# Side-chain replacements in a minibinder against a Leptospira GatB/YqeY protein

A lysine on one helix of the target, a GatB/YqeY domain-containing protein from Leptospira, offers a binder two kinds of chemistry: a charged tip and a long hydrocarbon stem. The starting design, an 87-residue helical minibinder, meets it with an aspartate, a valine and a phenylalanine, while helices 3 to 5 cover the surrounding surface. Every structure and outcome described here is computed, and none comes from measurement.

Target sequence: MSVSQRQLKLIKEAAELLVMEHRLTSEEAVLVISTAIKKELSIRNTNFEKLETGSKIERTSFTRNVVKSVQDALEANPYWRSHNLDKSIDNFYRVLHKHWD

Starting binder sequence: SLPSLEELADPGFEATQESIEDVARRIVRAHRAGDEEEQRRAARVLTRLILALARRRGGSAEAILEIVFSIDEDVSDDALLRALASR

Predicted structure:
């Protein structure tokens, strides 16, 4: 599966938030985010193009599940946790959801 | 024969897409076996191999994405993500 420049820009922006708010390197942030996205695409047997032409409900659900997967990963590693995880996750959701706007 | 996890962990080991997929399959097998320690050990190796290969390809987010999305095994990505987080 090839990755579009739009998808890459999204992942880079989301990774910057993780780097700023948690103790991840840029490479680690990209790795975590890309794995969470791949997981959710695989579960749904879909891709970004299909999501873009699909329902808003499906796109919102996809984004929430990706965010949940990243949140779980951040919570599982004490080194990556932030004092204000709830705010960090809200910001991360807004960046990912912006892709659909 | 396939390299051991210790050999794959060696900083001198040259990371390839094949070795990354091999370690991903080991993570899945360890997960199915309930072997959390092996799962964590393999996840650390996987992380190092992916980053090493990405760096040889220019060290860009594009390289990391391409490597991750090219993992051909229908592996439980949830097990991979959880393992990557538990260092």
């Amino acid at each position: 599966m090839s990755v579009s420049q739009r998808q890459l820009k999204l992942i880079k922006e989301a990774a910057e938030l993780l780097v700023m708010e948690h103790r991840l390197t840029s490479e680690e942030a990209v790795l975590v985010i890309s794995t969470a996205i791949k997981k959710e695409l695989s579960i749904r047997n879909t891709n970004f193009e299909k999501l873009e032409t699909g329902s808003k409900i499906e796109r919102t659900s996809f984004t929430r599940n990706v965010v949940k997967s990243v949140q779980d990963a951040l919570e599982a590693n004490p080194y990556w946790r932030s004092h204000n995880l709830d705010k960090s996750i809200d910001n991360f959701y807004r960046v990912l959801h912006k892709h659909w706007d | 024969s396939l390299p051991s996890l210790e050999e794959l962990a060696d900083p001198g080991f040259e990371a390839t897409q094949e070795s990354i997929e091999d370690v991903a399959r080991r993570i899945v097998r360890a997960h199915r076996a309930g072997d959390e320690e092996e799962q964590r050990r393999a996840a650390r190796v996987l992380t190092r191999l992916i980053l090493a290969l990405a760096r040889r390809r220019g060290g860009s987010a594009e390289a990391i994405l391409e490597i991750v999305f090219s993992i051909d095994e229908d592996v439980s990505d949830d097990a991979l993500l959880r393992a990557l987080a538990s260092r």

Each candidate is compared with the parent sequence, the best design up to that point.

## 1. Positions 38 and 77

Arginine in place of binder Glu38, with histidine in place of Asp77, is predicted to be beneficial. On helix 5, Asp77 forms a salt bridge with target Lys38 and touches Lys39; histidine gives up the bridge but lies against both lysines and Thr35. Broader packing may outweigh the ion pair, although the charge reversal on helix 3 could contribute without lasting target contact. Both replacements are carried forward.

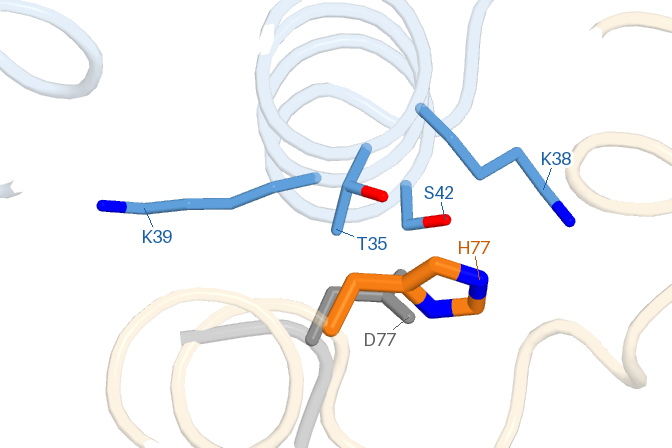
Histidine (orange) in place of Asp77 (gray), with target Thr35, Lys38 and Lys39 (blue). Here and below, any dashes link polar atoms that lie close in one sampled model; the discussion ignores those that don't recur across predictions.

## 2. Positions 39, 61 and 77

Glutamate in place of binder Gln39, leucine in place of Ala61 and aspartate in place of His77 give a candidate that is inferior by the score. Position 39 stays off the interface, while Leu61 on helix 4 adds contacts with target Ser26 and Glu27. Asp77 recovers its salt bridge but leaves target Thr35. That reversal may be costly, though the bulkier Leu61 could also be responsible.

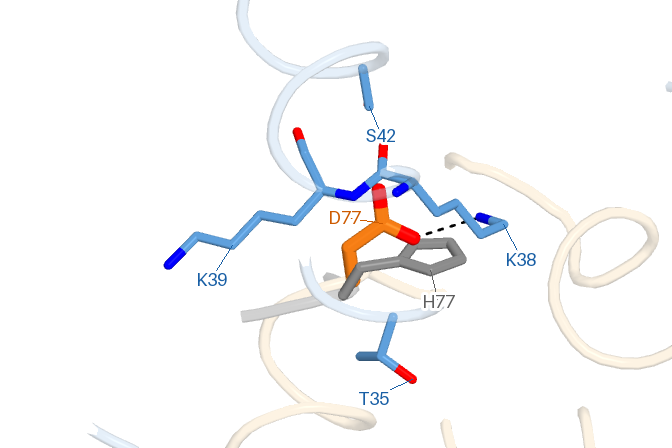
Aspartate in place of His77, beside target Thr35, Lys38 and Lys39.

## 3. Positions 73 and 84

With glutamine in place of binder Glu73 and threonine in place of Leu84, the predicted effect is deleterious. Gln73, in a loop, settles against target Ser42. Thr84 on helix 5 keeps target Leu31 and adds Val32, which binder Leu81 loses. A small polar side chain plausibly covers this hydrophobic patch less well than leucine.

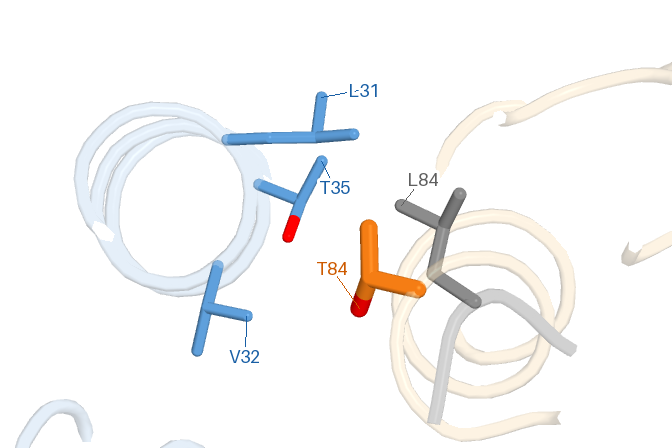
Threonine in place of Leu84, near target Leu31, Val32 and Thr35.

## 4. Positions 50 and 81

Tyrosine in place of binder Ile50, paired with threonine in place of Leu81, is inferior by the score. Either residue at position 50 on helix 3 touches target Leu31. Leu81 on helix 5 reaches target Val32, Thr35, Ala36, Ser69 and Ala73, whereas threonine only grazes Ala73. Vacating this largely nonpolar site is the likelier cause.

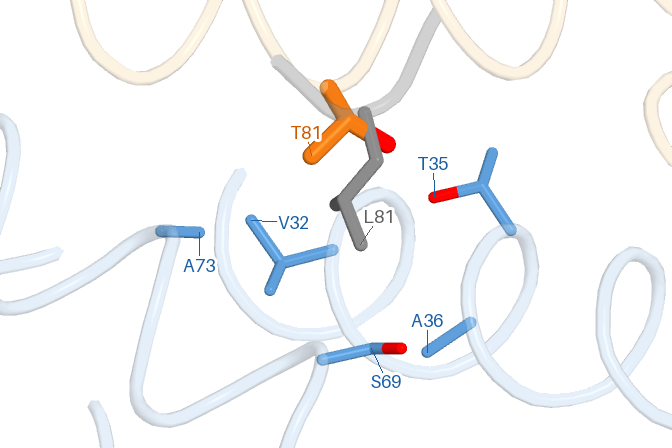
Threonine in place of Leu81, with target Val32, Thr35, Ala36, Ser69 and Ala73.

## 5. Positions 68 and 80

Isoleucine in place of binder Val68 and lysine in place of Leu80 are together predicted to be strongly deleterious. Ile68 on helix 4 keeps target Ser34 and adds Leu31 and Lys38, while binder Ile71 loses a backbone hydrogen bond to that lysine. Lys80 on helix 5 rests on target Thr35, which leucine only brushes. Crowding by isoleucine and extra positive charge near the target's lysines are both possible explanations.

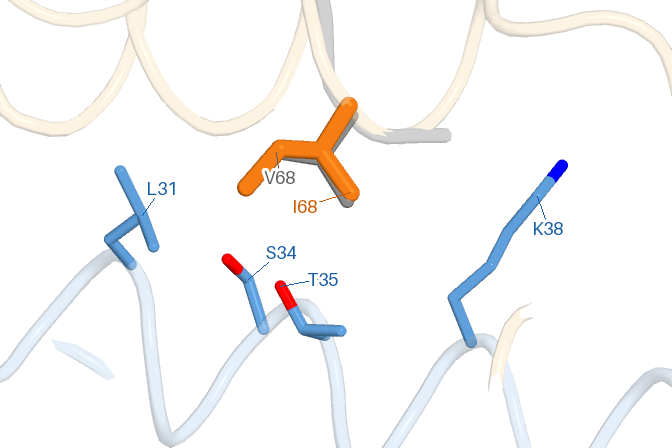
Isoleucine in place of Val68, among target Leu31, Ser34, Thr35 and Lys38.

## 6. Positions 75 and 80

The candidate with alanine in place of binder Val75 and methionine in place of Leu80 is superior by the score. Position 75 on helix 5 has no persistent target contact, while Met80 lies against target Thr35, perhaps helped by its flexible, uncharged chain. Elsewhere, binder Glu66 reaches target Val3, and target Lys38 exchanges its hydrogen bond with binder Ile71 for a salt bridge with Asp72. Both replacements enter the parent sequence.

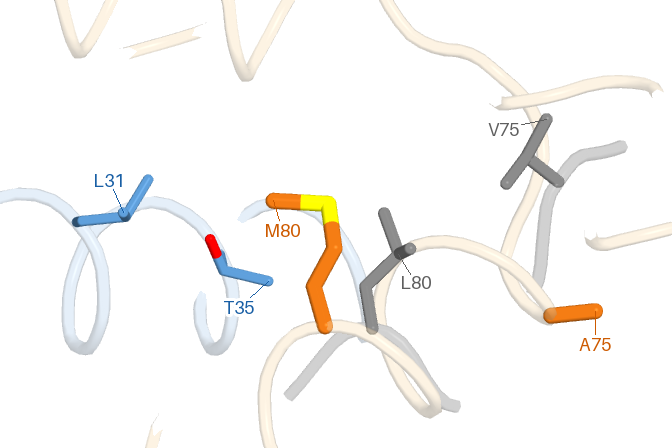
Methionine in place of Leu80 and alanine in place of Val75, with target Leu31 and Thr35.

## 7. Positions 64 and 69

Tyrosine in place of binder Ile64 and methionine in place of Phe69, both on helix 4, are predicted to be strongly deleterious. Tyr64 preserves packing with target Glu27, Val30 and Leu31 and adds a hydrogen bond to Glu27. Met69 retains target Ile37, Lys38 and Leu41 but loses Ser34 and Phe48. This suggests that the loss of the broad, rigid phenyl ring is the main cost.

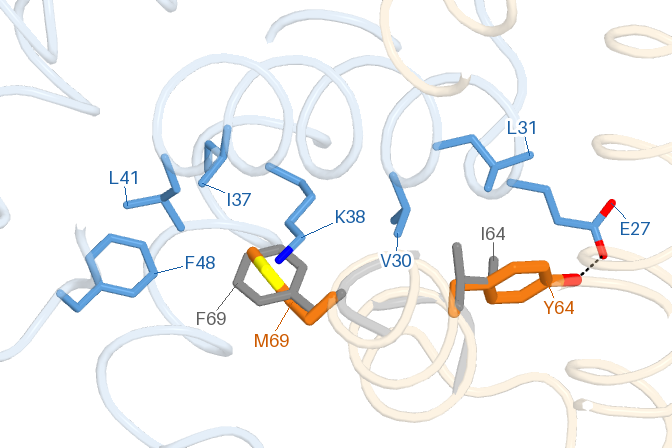
Methionine in place of Phe69 and tyrosine in place of Ile64, with target Glu27, Lys38 and Phe48.

## 8. Positions 64, 69 and 73

Combining tyrosine in place of binder Ile64, methionine in place of Phe69 and histidine in place of Glu73 is far inferior by the score. Neither loop residue at position 73 engages the target steadily. Tyr64 again bonds to target Glu27 but misses Leu31, and Met69 holds only target Lys38 and Leu41. The histidine does not rescue the other two replacements.

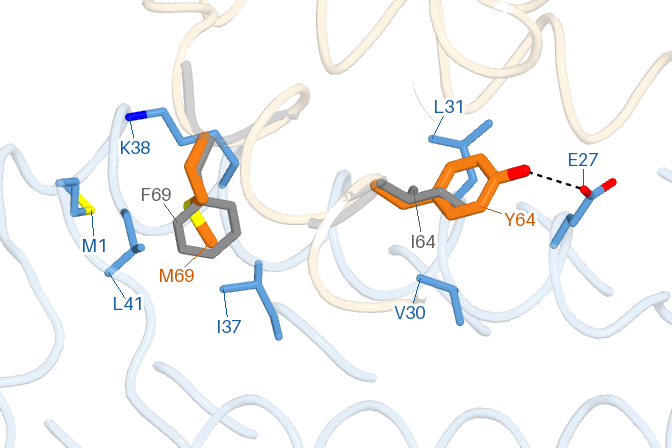
Methionine in place of Phe69 and tyrosine in place of Ile64, near target Glu27, Val30, Lys38 and Leu41.

## 9. Positions 47, 64 and 74

Valine in place of binder Thr47, tyrosine in place of Ile64 and proline in place of Asp74 are jointly predicted to be beneficial. Position 47 on helix 3 releases target Leu31, while Tyr64 keeps the isoleucine's packing and bonds to target Glu27. Pro74 touches target Ser42 as well as Ile43, and binder Asp72 gains a backbone hydrogen bond to that serine. Proline may steady the start of helix 5, but the contributions cannot be separated.

All three are carried forward. Since Tyr64 is acceptable here, Met69 becomes the more probable liability in candidates 7 and 8.

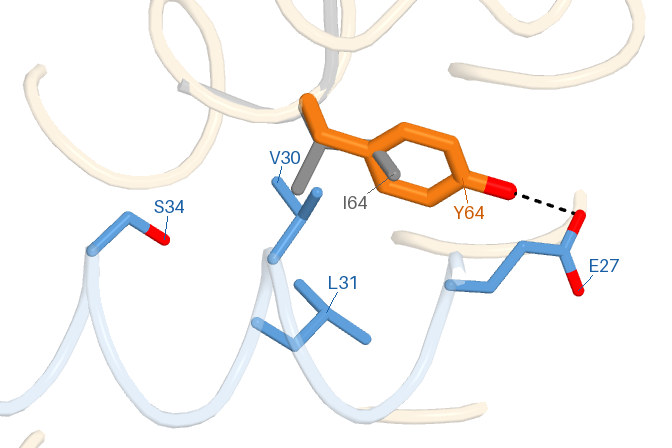
Tyrosine in place of Ile64, beside target Glu27, Val30 and Leu31.

## 10. Positions 65, 81 and 84

Glutamate in place of binder Leu65, arginine in place of Leu81 and proline in place of Leu84 make a candidate far inferior by the score. In the parent sequence, Leu65 on helix 4 meets target Val3, Leu8, Ile11 and Ser34, and the other two leucines cover target Leu31, Val32 and Thr35. The candidate cannot be placed reliably on the target, so its contacts are unknown. Charges on nonpolar surfaces and a proline within helix 5 could each be disruptive.

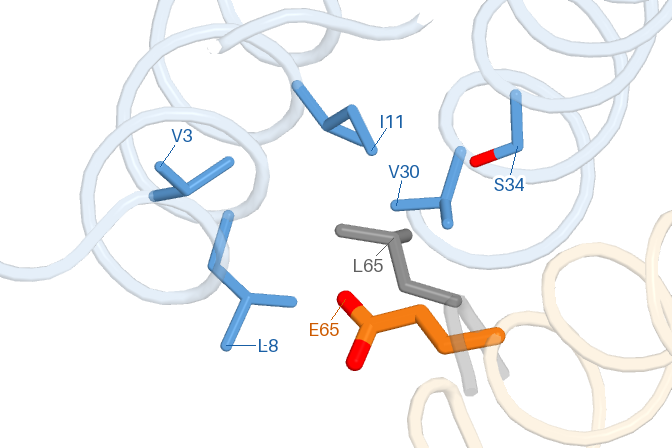
Glutamate in place of Leu65, with target Val3, Leu8 and Ile11.

## 11. Positions 62, 69 and 71

For tryptophan in place of binder Glu62, aspartate in place of Phe69 and proline in place of Ile71, the predicted effect is strongly deleterious. Trp62 on helix 4 touches target Val3 in addition to Leu8, and loop position 71 loses its faint contact with target Lys38. Asp69 abandons the whole phenylalanine site: target Met1, Ser34, Ile37, Lys38, Leu41 and Phe48. A short carboxylate probably suits this mostly hydrophobic pocket poorly. Binder Tyr64 also loses its hydrogen bond.

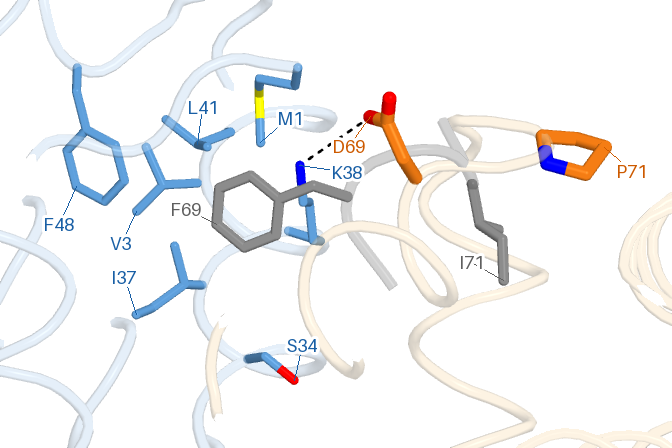
Aspartate in place of Phe69 and proline in place of Ile71, with target Ile37, Lys38, Leu41 and Phe48.

## 12. Positions 55 and 64

Proline in place of binder Arg55, with threonine in place of Tyr64, is inferior to the parent sequence by the score. Target Glu27 loses both its salt bridge to the arginine and its hydrogen bond to the tyrosine, although threonine still touches target Val30 and Leu31. The penalty may reflect the loss of these partners, or distortion of helix 3 by proline.

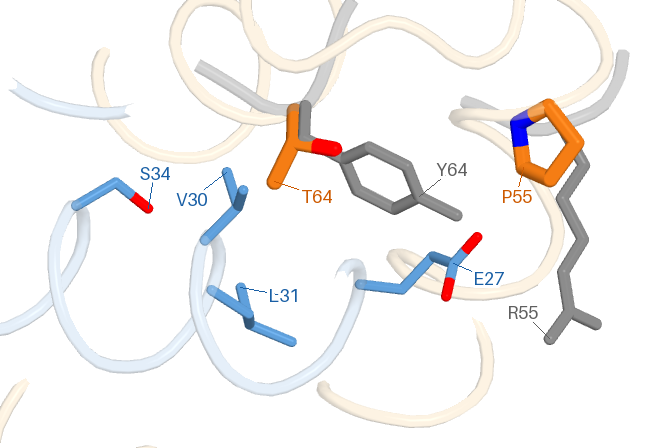
Threonine in place of Tyr64 and proline in place of Arg55, near target Glu27, Val30 and Leu31.

## 13. Positions 65 and 77

Isoleucine in place of binder Leu65 and phenylalanine in place of His77 are predicted to be neutral. Ile65 keeps target Val3, Leu8 and Ile11 and trades Ser34 for Val30. Phe77 meets the same target residues as histidine, suggesting that packing matters more there than a polar ring. The parent sequence is retained.

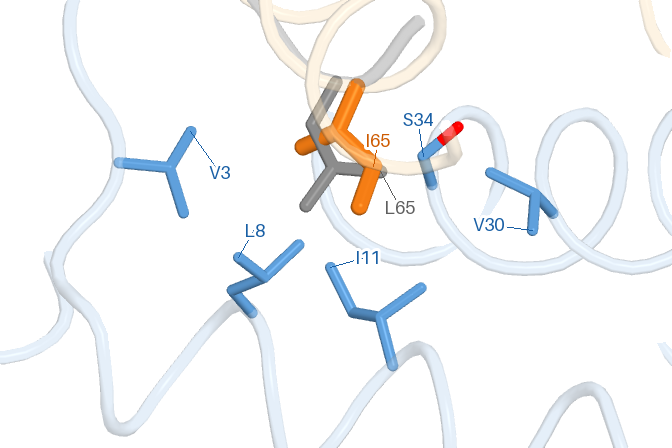
Isoleucine in place of Leu65, among target Val3, Leu8, Ile11, Val30 and Ser34.

## 14. Positions 55, 85 and 87

A candidate with tyrosine in place of binder Arg55, asparagine in place of Ala85 and histidine in place of Arg87 is far inferior by the score. Asn85 on helix 5 keeps the backbone hydrogen bond to target Asn77 and adds Ala76, while the terminal residue sheds only marginal contacts. Tyr55 makes no lasting contact, and target Glu27 loses its salt bridge, its hydrogen bond with binder Tyr64 and its packing with binder Leu51. Disruption around this glutamate is a plausible cause.

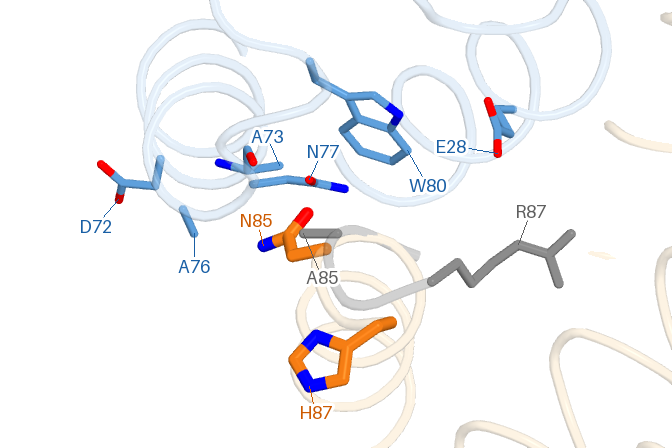
Asparagine in place of Ala85 and histidine in place of Arg87, with target Glu28, Ala73, Ala76 and Asn77.

## 15. Positions 69 and 71

Tyrosine in place of binder Phe69, with leucine in place of Ile71, is about level with the parent sequence by the score and is not adopted. Leu71 only skims the target. Tyr69 touches target Met1, Val3 and Lys38, leaving Ser34, Ile37, Leu41 and Phe48. The contacts do not explain why this costs so little, though keeping an aromatic ring may matter more than its exact partners.

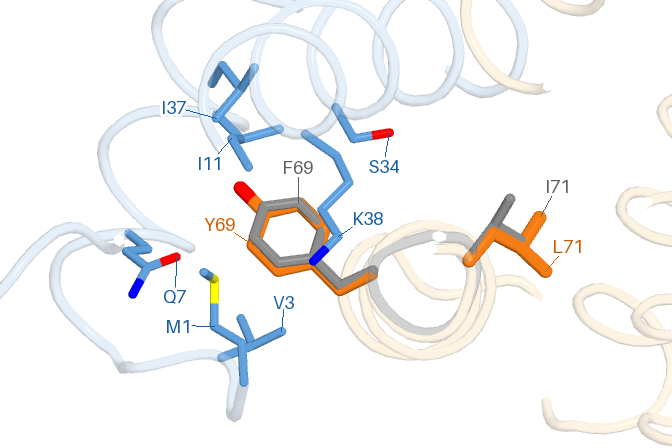
Tyrosine in place of Phe69 and leucine in place of Ile71, near target Met1, Val3 and Lys38.

## 16. Positions 51, 62 and 65

Methionine in place of binder Leu51, valine in place of Glu62 and isoleucine in place of Leu65 are predicted to be neutral. Met51 on helix 3 preserves contact with target Glu27 and Leu31, as Val62 does with target Leu8. Ile65 keeps only target Val3 and Ile11. This region appears to accept several nonpolar shapes, and the parent sequence stands.

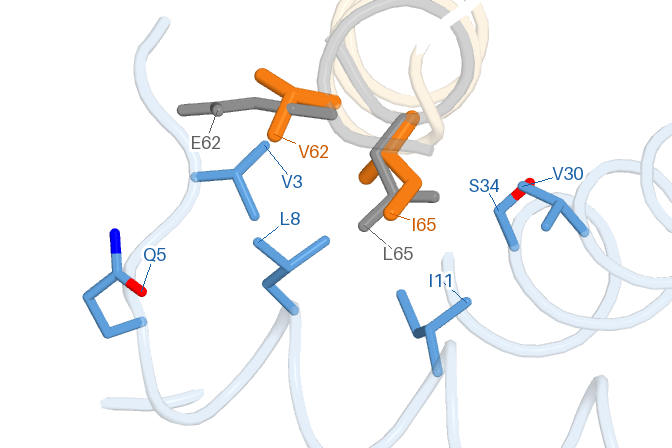
Isoleucine in place of Leu65 and valine in place of Glu62, with target Val3, Leu8 and Ile11.

## 17. Positions 64 and 74

With tryptophan in place of binder Tyr64 and glutamine in place of Pro74, the predicted effect is deleterious. Trp64 maintains the packing but lacks the hydrogen bond to target Glu27. Gln74 retains only target Ile43, and binder Asp72 loses its backbone bond to target Ser42. Either the larger ring or a looser entry into helix 5 could account for the result.

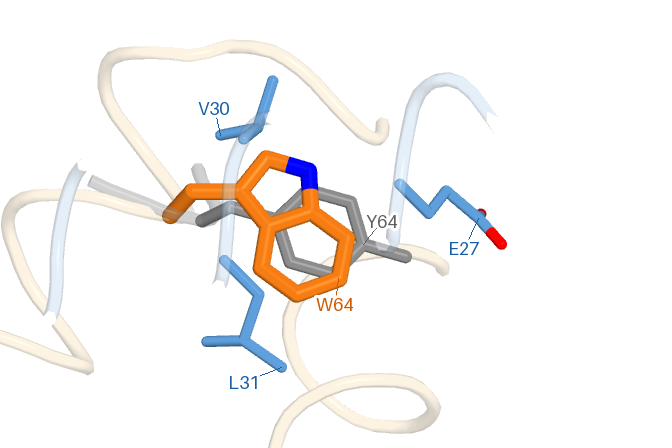
Tryptophan in place of Tyr64, beside target Glu27, Val30 and Leu31.

## 18. Positions 64 and 77

Leucine in place of binder Tyr64 and leucine in place of His77 are predicted to be neutral. Both keep their predecessors' packing partners, though Leu64 cannot hydrogen-bond through its side chain. Binder Ile71 gains a backbone bond to target Lys38, and binder Leu81 adds target Ala36 and Lys39. The tyrosine hydroxyl thus seems dispensable, at least alongside these gains. Neither replacement is kept.

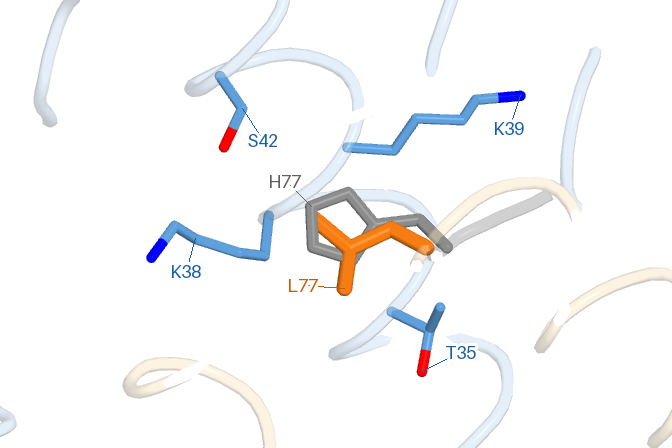
Leucine in place of His77, with target Thr35, Lys38 and Lys39.

## The resulting design

Candidate 9 is the best overall and is far superior to the starting design by the score. It carries Arg38, Val47, Tyr64, Pro74, Ala75, His77 and Met80, and its interface is predicted with confidence.

Final binder sequence: SLPSLEELADPGFEATQESIEDVARRIVRAHRAGDEERQRRAARVLVRLILALARRRGGSAEAYLEIVFSIDEPASHDAMLRALASR

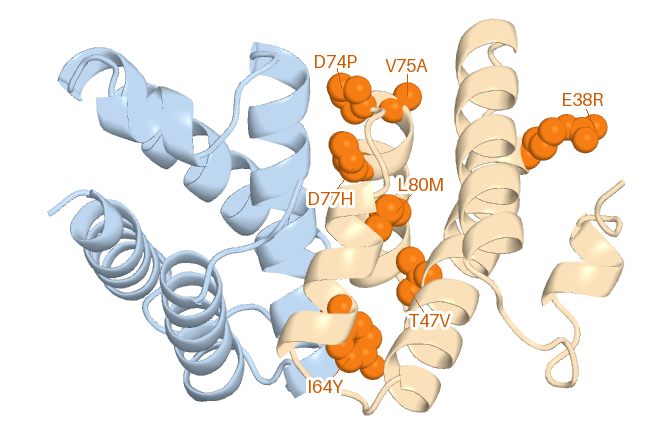
The final complex, with the target pale blue, the binder pale orange and side chains that differ from the start as orange spheres.

## What the predictions favor

Because every candidate combines replacements, preferences at single positions are inferences. The predictions favor a hydrophobic face on binder helices 4 and 5: an aromatic ring at 69 beside target Lys38, leucine or isoleucine at 65 against target Val3 and Ile11, and leucines at 81 and 84 around target Val32. Position 64 accepts tyrosine or leucine over target Val30 and Leu31.

Around this core, they favor binder Arg55 opposite target Glu27, proline at 74 by target Ser42 and Ile43, and methionine at 80 on target Thr35. At 77, histidine, phenylalanine or leucine lying along the target's lysines appears preferable to a salt-bridging aspartate.

The changes to avoid, by these predictions, are charged side chains at binder positions 65, 69, 80 and 81, threonine at 64, 81 or 84, proline at 55 or 84, and removal of either Arg55 or the ring at 69.